# Substitutions in a minibinder designed against bacterial lysozyme

Target, bacterial lysozyme: MNTRTIPQGALDLIKSYESLELEAYLCPANVWTIGYGHTGKDVKRGMVISNEAAEELFALDIARFTQGVLRLLKVPVTDNQLGALVSLAFNIGLGAFRESTLLLRLNEGRYEDVPEQFVRWNKGRNAYGALIVLRGLMRRRTAEVDLWLAE

Starting binder: MKKISDKELEKLLDLAAKIYRKMKKLGKKDASKAFRKYMYYLLDILDGDEKSYKEFKKYAKKQLKKTKDPELKKDIKDFVKFMDKIFKKVNQ

A model of the two together, with the target as the first chain:
């Protein structure tokens, strides 16, 4: 359980929706970011990494988010379902995931409510800081639902 | 600026989810496949894609022909009707 990994399809999904940036940049929330969405005290202005370093950071981040999701689950999930949950948590953060209606209903055994709850996580901030529906998030949530429903 | 409201989007999602849950309750083995198709059609229609809209109508017609349960038929018809409304609005 604690060493459980997510399937390659989930890793591919996450990478397809996270831009690879080899030079540190400031995200809209004013957080220094690099690689496949990696943040942390290690990321500073002017930092540049190789493709190989970005892959290593991604693997470490995925392991961290997978462990975080597993610690919050009170019901069994398939590997594909875990991958979908990790993809969501990777995008919205473990804090938001912890407090989500999705997790609440899933932990009550209400698996049939989960696809709808994924697609409700469809808002992000535009260039002016306003919270709006983003079509890119809609597509990502739909791909995560597809993964959740696989098999 | 989006042409549809958050409430309209939520209604689309609710209608698609209702079909999925009804198909699962009835033991339909293609429930997941149908939900997947409806979600991708929904996204394409939000972009105003006429080809995908025509494909959606064909798929929904096929599903209606194969469905005997009157409540599932109604759920599919309600979804189609609202998708028609949204497609028309997006293409105005």
């Amino acid at each position: 359980m604690n060493t459980r990994t997510i399937p390659q399809g989930a890793l591919d999904l996450i990478k397809s929706y996270e831009s690879l940036e080899l030079e540190a940049y400031l995200c809209p929330a004013n957080v220094w970011t690099i690689g496949y969405g990696h943040t942390g005290k290690d990321v500073k202005r002017g930092m540049v990494i190789s493709n190989e370093a970005a892959e290593e950071l991604f693997a470490l981040d995925i392991a961290r988010f997978t462990q975080g999701v597993l610690r919050l689950l009170k019901v069994p999930v398939t590997d594909n379902q875990l991958g979908a949950l990790v993809s969501l948590a990777f995008n919205i953060g473990l804090g938001a995931f912890r407090e989500s209606t999705l997790l609440l209903r899933l932990n009550e055994g209400r698996y049939e409510d989960v696809p709808e709850q994924f697609v409700r996580w469809n808002k992000g901030r535009n260039a002016y800081g306003a919270l709006i529906v983003l079509r890119g998030l809609m597509r990502r949530r739909t791909a995560e639902v597809d993964l959740w429903l696989a098999e | 600026m989006k042409k549809i409201s958050d409430k309209e989007l939520e209604k689309l999602l609710d209608l698609a989810a209702k079909i999925y849950r009804k198909m699962k309750k009835l033991g339909k083995k293609d429930a997941s496949k149908a939900f997947r198709k409806y979600m991708y059609y929904l996204l394409d229609i939000l972009d105003g894609d006429e080809k995908s809209y025509k494909e959606f109508k064909k798929y929904a017609k096929k599903q209606l022909k194969k469905t005997k349960d009157p409540e599932l038929k109604k759920d599919i018809k309600d979804f189609v009707k609202f998708m028609d409304k949204i497609f028309k609005k997006v293409n105005q």

All structures and binding outcomes described here were computed, and none was measured experimentally.

## Candidate 1

The starting binder received L to E at position 9, D to E at position 14 and A to Y at position 17, all in helix 1. L9 had rested against target V133 and M138, D14 had formed a salt bridge with target R120, and A17 had touched target E116. The candidate ranked far lower and could not be placed reliably on the target. Charge in a nonpolar patch or crowding by tyrosine may have contributed.

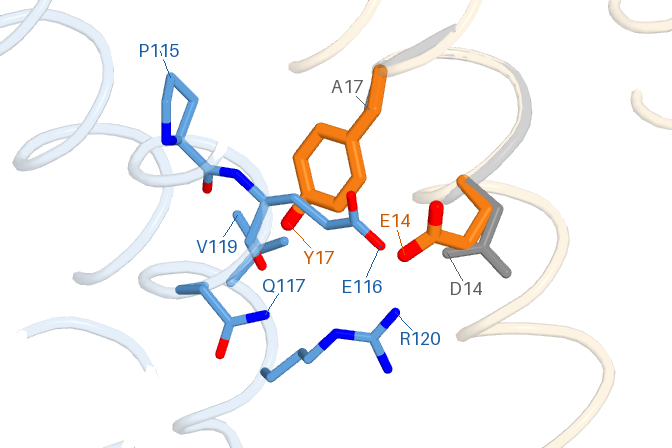
Binder positions 17 (A to Y) and 14 (D to E), overlaid on the parent's pose near target E116 and R120, with old side chains gray, new ones orange and target residues blue. Here and below, any dashes link polar atoms that lie close in one sampled model; the text counts only contacts that most of the models share.

## Candidate 2

D to Q at position 75 altered a helix 4 residue with no persistent target contact. The ranking was essentially unchanged, and the parent was kept. Glutamine did not engage the target either, which probably explained the tolerance.

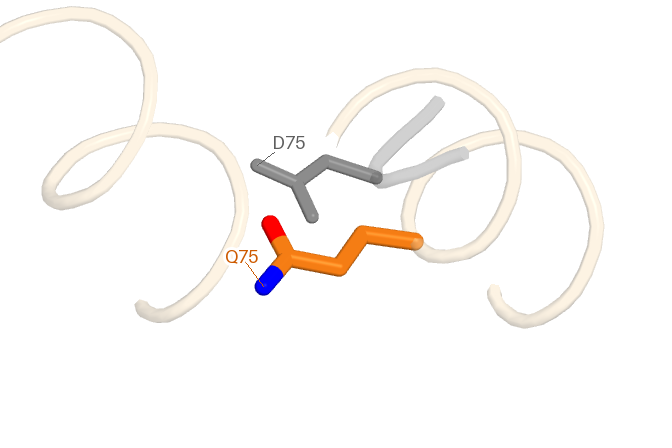
D to Q at binder position 75, with no target residue near enough to draw.

## Candidate 3

K to R at position 2 was paired with D to L at position 47. K2 had made no lasting contact, whereas D47, in helix 2, had formed salt bridges with target R135 and R139. This candidate was predicted to bind more weakly. Binder R2 remained unengaged, and L47 merely lay against target R135, so lost charge pairing was the likelier cause.

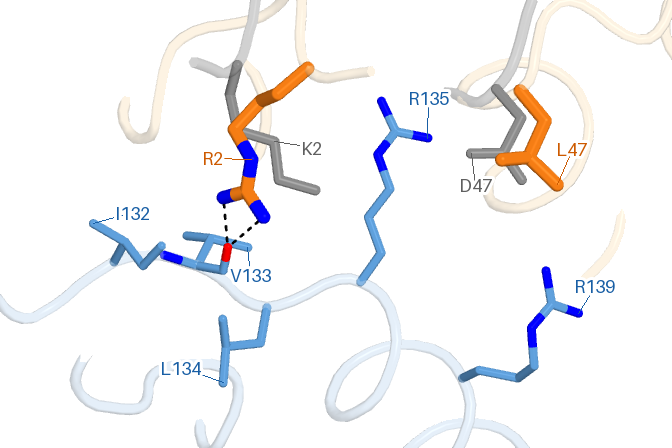
Binder positions 47 (D to L) and 2 (K to R), with target R135 and R139.

## Candidate 4

The substitutions were D to M at position 6, which had touched target V133, and D to Q at position 44, which had paired with target R139. The candidate underperformed in silico. M6 met target K123 instead, and Q44 held no contact. Binder L46 gained target M138, but Y40 and L43 lost target T142, and L43 also lost R139. Removing the salt bridge may have loosened helix 2, although neither substitution was tested alone.

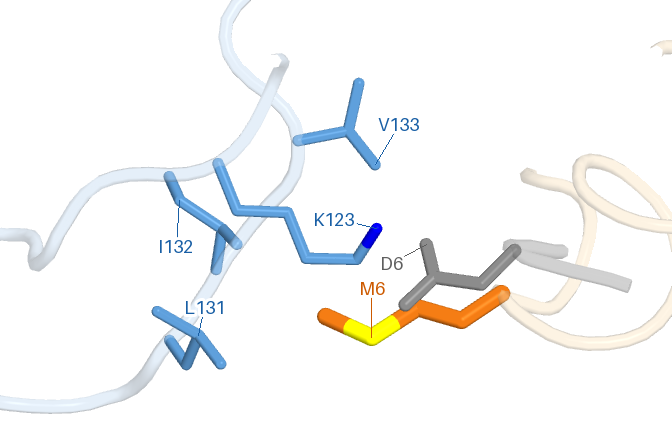
D to M at binder position 6, beside target K123 and V133.

## Candidate 5

Helix 1 received D to N at position 6, L to K at position 9 and L to A at position 13. D6 had contacted target V133, L9 had met V133 and M138, and L13 had grazed V119, N122 and M138. The result was a poorer predicted binder. N6 and K9 hydrogen-bonded to the target backbone, but K9 lost M138 and approached target R135, while A13 fell out of contact. Charge repulsion and reduced nonpolar packing plausibly outweighed the hydrogen bonds.

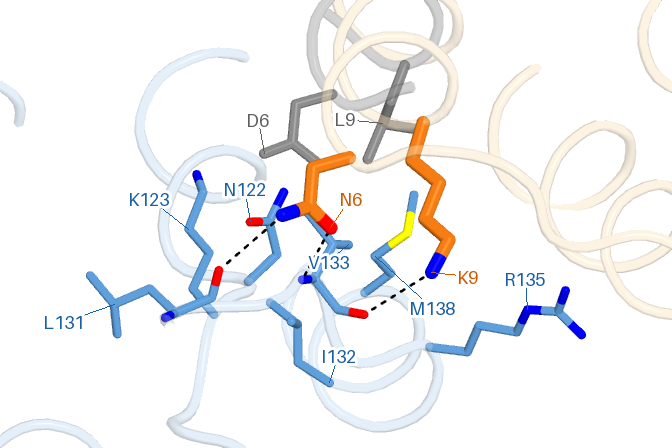
Binder positions 9 (L to K) and 6 (D to N), near target V133, R135 and M138.

## Candidate 6

D to I at position 14 replaced the helix 1 aspartate that had paired with target R120. The candidate ranked far higher and became the parent. I14 packed against target E116 and R120, and binder Y20 and R21 gained contact with target E112. Isoleucine probably covered the aliphatic stems of the target's charged side chains, and removing an acid near E116 may also have helped.

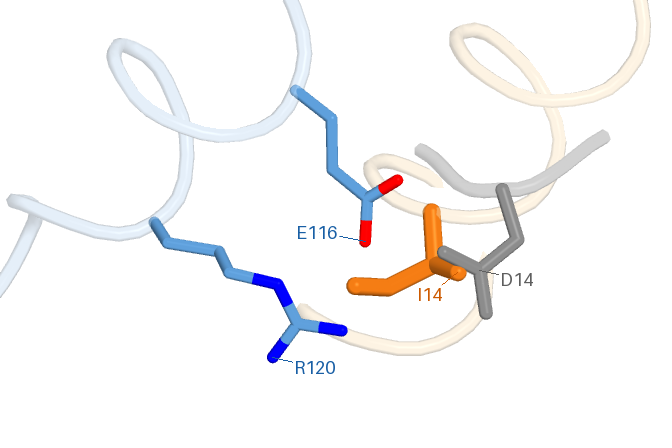
D to I at binder position 14, with target E116 and R120.

## Candidate 7

I to E at position 14 accompanied I to Y at position 19. I14 had lain against target E116 and R120, while I19 had no regular target partner. The candidate was expected to be a much weaker binder. Neither new residue engaged the target, and contacts shifted elsewhere, with binder R21 losing target E112 and binder L46 losing its packing against target R135. Either lost packing at position 14 or disturbance of the binder's fold by tyrosine could have contributed.

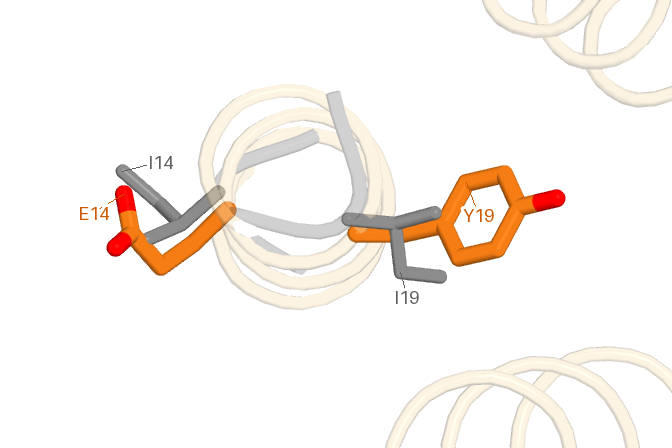
Binder positions 14 (I to E) and 19 (I to Y), with the parent overlaid on the new pose and no target residue close enough to show.

## Candidate 8

Helix 2 received R to F at position 36 and M to Q at position 39. R36 had formed a salt bridge with target D146, and M39 had brushed target V119 and T142. The candidate ranked far below the parent, and no dependable bound arrangement emerged. Losing the salt bridge and placing an amide near a nonpolar surface were both plausible causes.

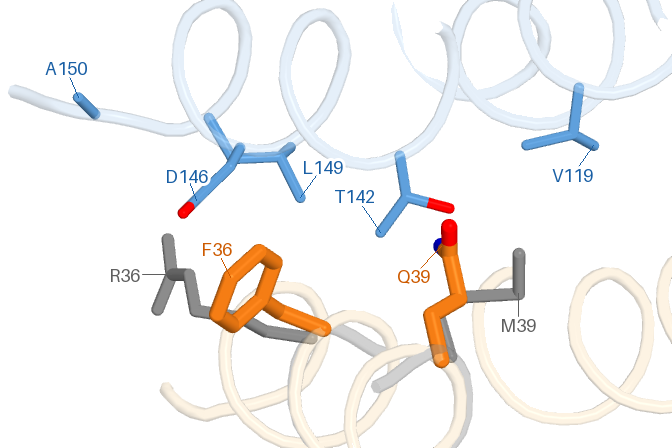
Binder positions 36 (R to F) and 39 (M to Q), overlaid on the parent's pose near target V119, T142 and D146.

## Candidate 9

L to W at position 9 enlarged a side chain that had contacted target V133 and M138. Predicted binding was much weaker. W9 retained only M138, and binder L46 no longer packed against target R135, although helix 2 gained contacts with target D146 and L149. The indole ring was probably too bulky for this site.

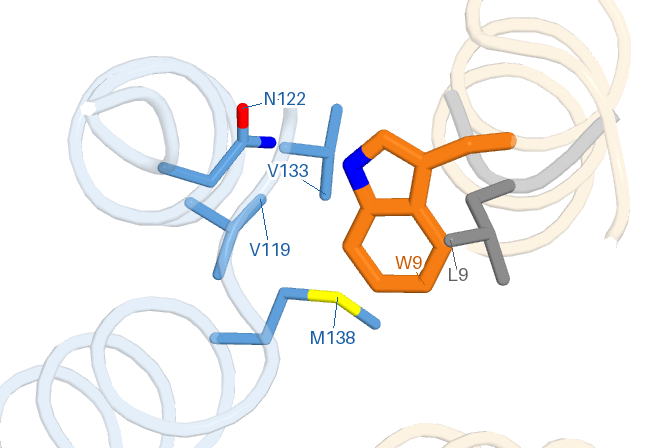
L to W at binder position 9, near target V133 and M138.

## Candidate 10

L to I at position 42 changed a helix 2 residue that had lightly touched target M138. The candidate greatly underperformed in silico. I42 made no lasting contact, and binder L43 and L46 lost packing against target M138 and R135, respectively, while new contacts appeared at target E112 and L149. Isoleucine branches closer to the backbone than leucine, which may have changed how the helix sat.

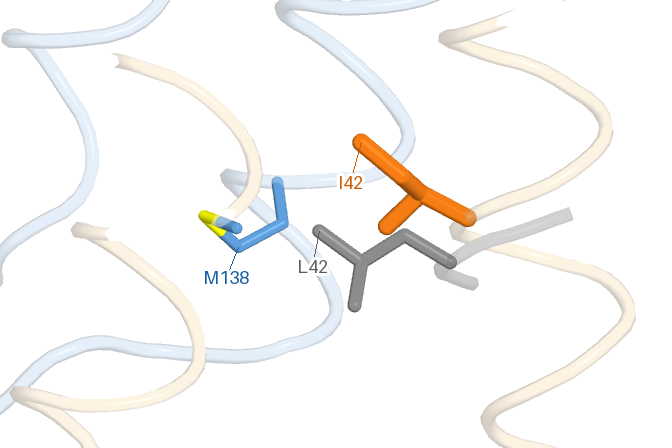
L to I at binder position 42, beside target M138.

## Candidate 11

This candidate combined A to V at position 17, R to I at position 21 and L to R at position 43. A17 had touched target E116, R21 had paired with E116 and contacted E112 and D113, and L43 had met target M138, R139 and T142. It was a far poorer predicted binder, with no reliable placement. Removing a cation from an acidic patch, adding one beside target R139, or crowding position 17 could each have been unfavorable.

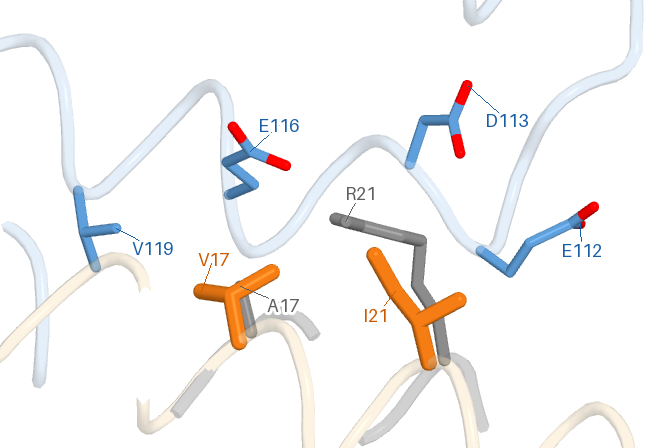
Binder positions 21 (R to I) and 17 (A to V), overlaid on the parent's pose near target E112, D113 and E116.

## Candidate 12

The substitutions were K to E at position 3, L to I at position 9 and F to L at position 35. K3 had been unengaged, L9 had contacted target V133 and M138, and F35 had met target P115 and V145. The candidate was predicted to bind more tightly and became the parent. E3 stayed free, I9 lay against target R135 and M138, and L35 added target L149. Binder I4 and D6 gained polar contacts with target R135, while some other contacts lapsed. A better aliphatic fit was plausible, but no substitution could be credited individually.

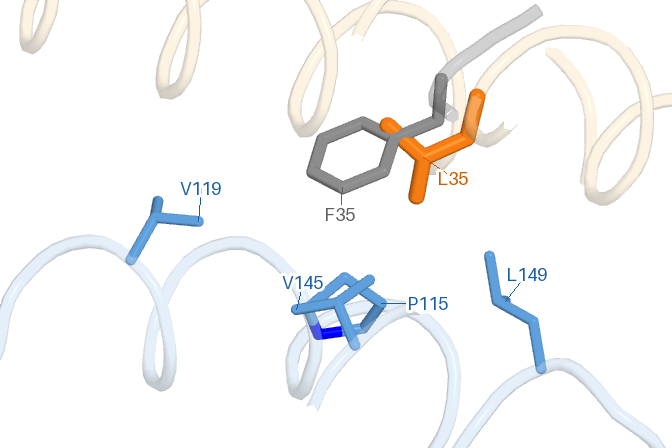
F to L at binder position 35, with target P115, V145 and L149.

## Candidate 13

L to I at position 13 was combined with L to K at position 35. L13 had packed against target V119 and M138, and L35 against target P115, V145 and L149. The candidate ranked far lower, and its bound position was uncertain. Burying lysine in a nonpolar patch was a likely penalty, though altered branching at position 13 may have added to it.

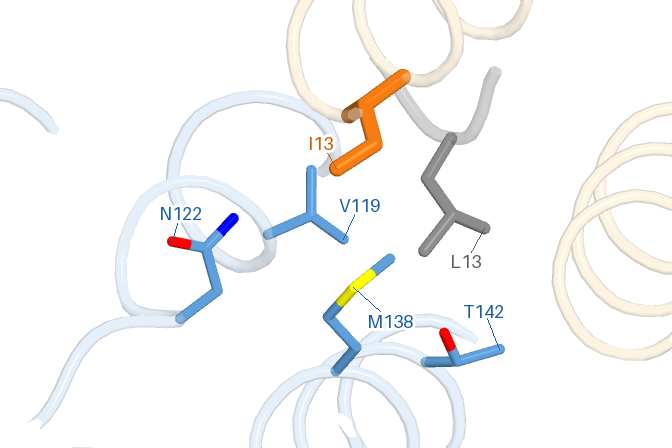
L to I at binder position 13, near target V119 and M138.

## Candidate 14

I to E at position 4 accompanied M to L at position 39. I4 had made a backbone hydrogen bond with target R135, and M39 had contacted target T142 and V145. The candidate outperformed the parent in silico and replaced it. E4 held no contact, whereas L39 added target V119. Binder L42 and L43 gained target M138, and binder D6 exchanged its R135 salt bridge for a hydrogen bond to the target V133 backbone. Closer helix 2 packing was a likely explanation, although either substitution could have promoted it.

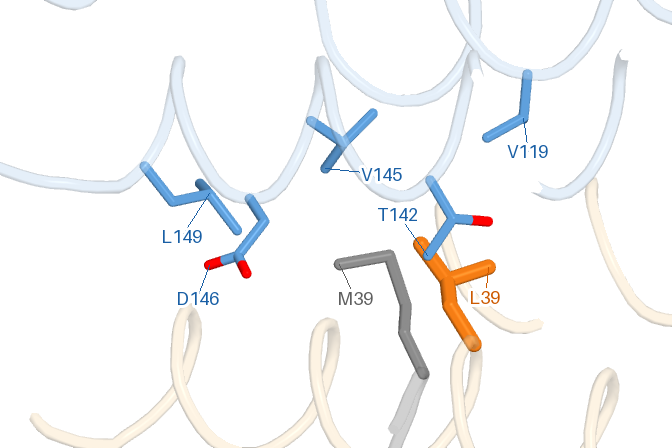
M to L at binder position 39, among target V119, T142 and V145.

## Candidate 15

Y to T at position 40 shortened a helix 2 residue that had covered target T142 and D146 and hydrogen-bonded to the latter. The candidate was expected to be a far weaker binder. T40 lost these contacts, and binder R36 lost its hydrogen bond to the target D146 backbone. Threonine's hydroxyl apparently lacked the necessary reach.

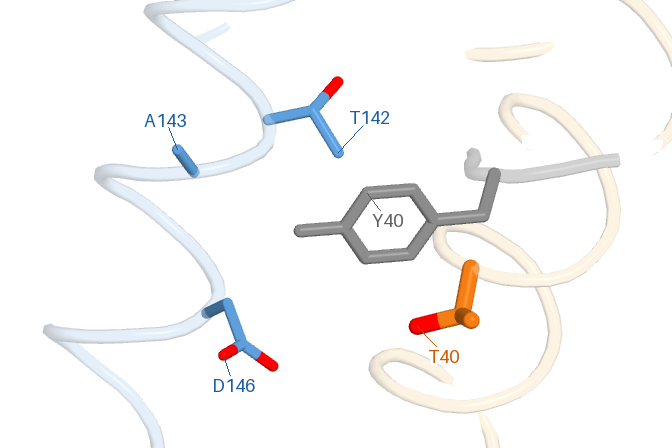
Y to T at binder position 40, with target T142 and D146.

## Candidate 16

D to S at position 6 was paired with I to E at position 14. D6 had touched target V133 and hydrogen-bonded to its backbone, and I14 had covered target E116 and R120. The candidate ranked about level with the parent, which was retained. S6 preserved the V133 contacts, E14 only skimmed E116, and binder L35 lost target V145. The contacts did not explain why reduced packing was tolerated.

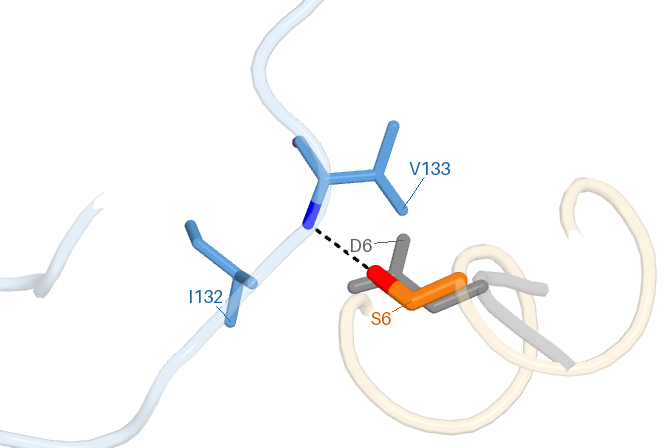
D to S at binder position 6, beside target I132 and V133.

## Best design and target preferences

Candidate 14 was the best design, ranking far above the start with a confidently predicted interface. It carried E3, E4, I9, I14, L35 and L39, accumulated from candidates 6, 12 and 14.

Final binder: MKEESDKEIEKLLILAAKIYRKMKKLGKKDASKALRKYLYYLLDILDGDEKSYKEFKKYAKKQLKKTKDPELKKDIKDFVKFMDKIFKKVNQ

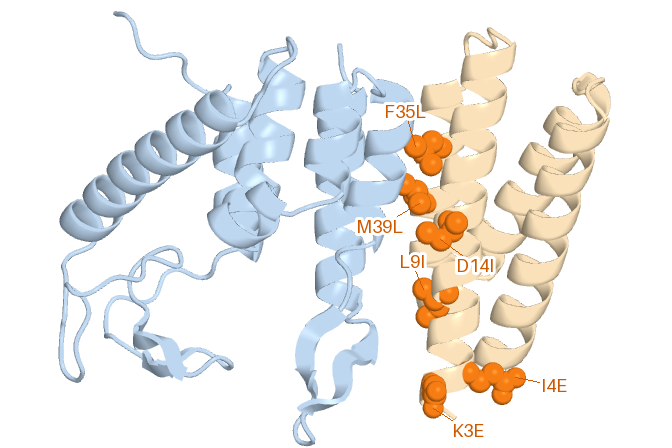
The final complex, with the target pale blue, the binder pale orange and side chains differing from the start as orange spheres.

The predictions favored medium-sized aliphatic side chains along binder helices 1 and 2: I9, L42, L43 and L46 around target M138, L13 and L39 against target V119, and L35 against target P115, V145 and L149. Isoleucine in place of aspartate at binder position 14 gave the only isolated gain, although glutamate was tolerated there in a later background alongside S6.

Around this core, the favored designs kept binder R21 and R36 opposite target E116 and D146, binder D47 opposite target R135 and R139, and binder Y40 reaching D146. A small polar residue at binder position 6 could engage the target V133 backbone.

The predictions most clearly disfavored tryptophan at binder position 9, isoleucine at 42 and threonine at 40. Combined substitutions also suggested avoiding charge at positions 9, 35 and 43, and preserving the charged residues at 21, 36 and 47.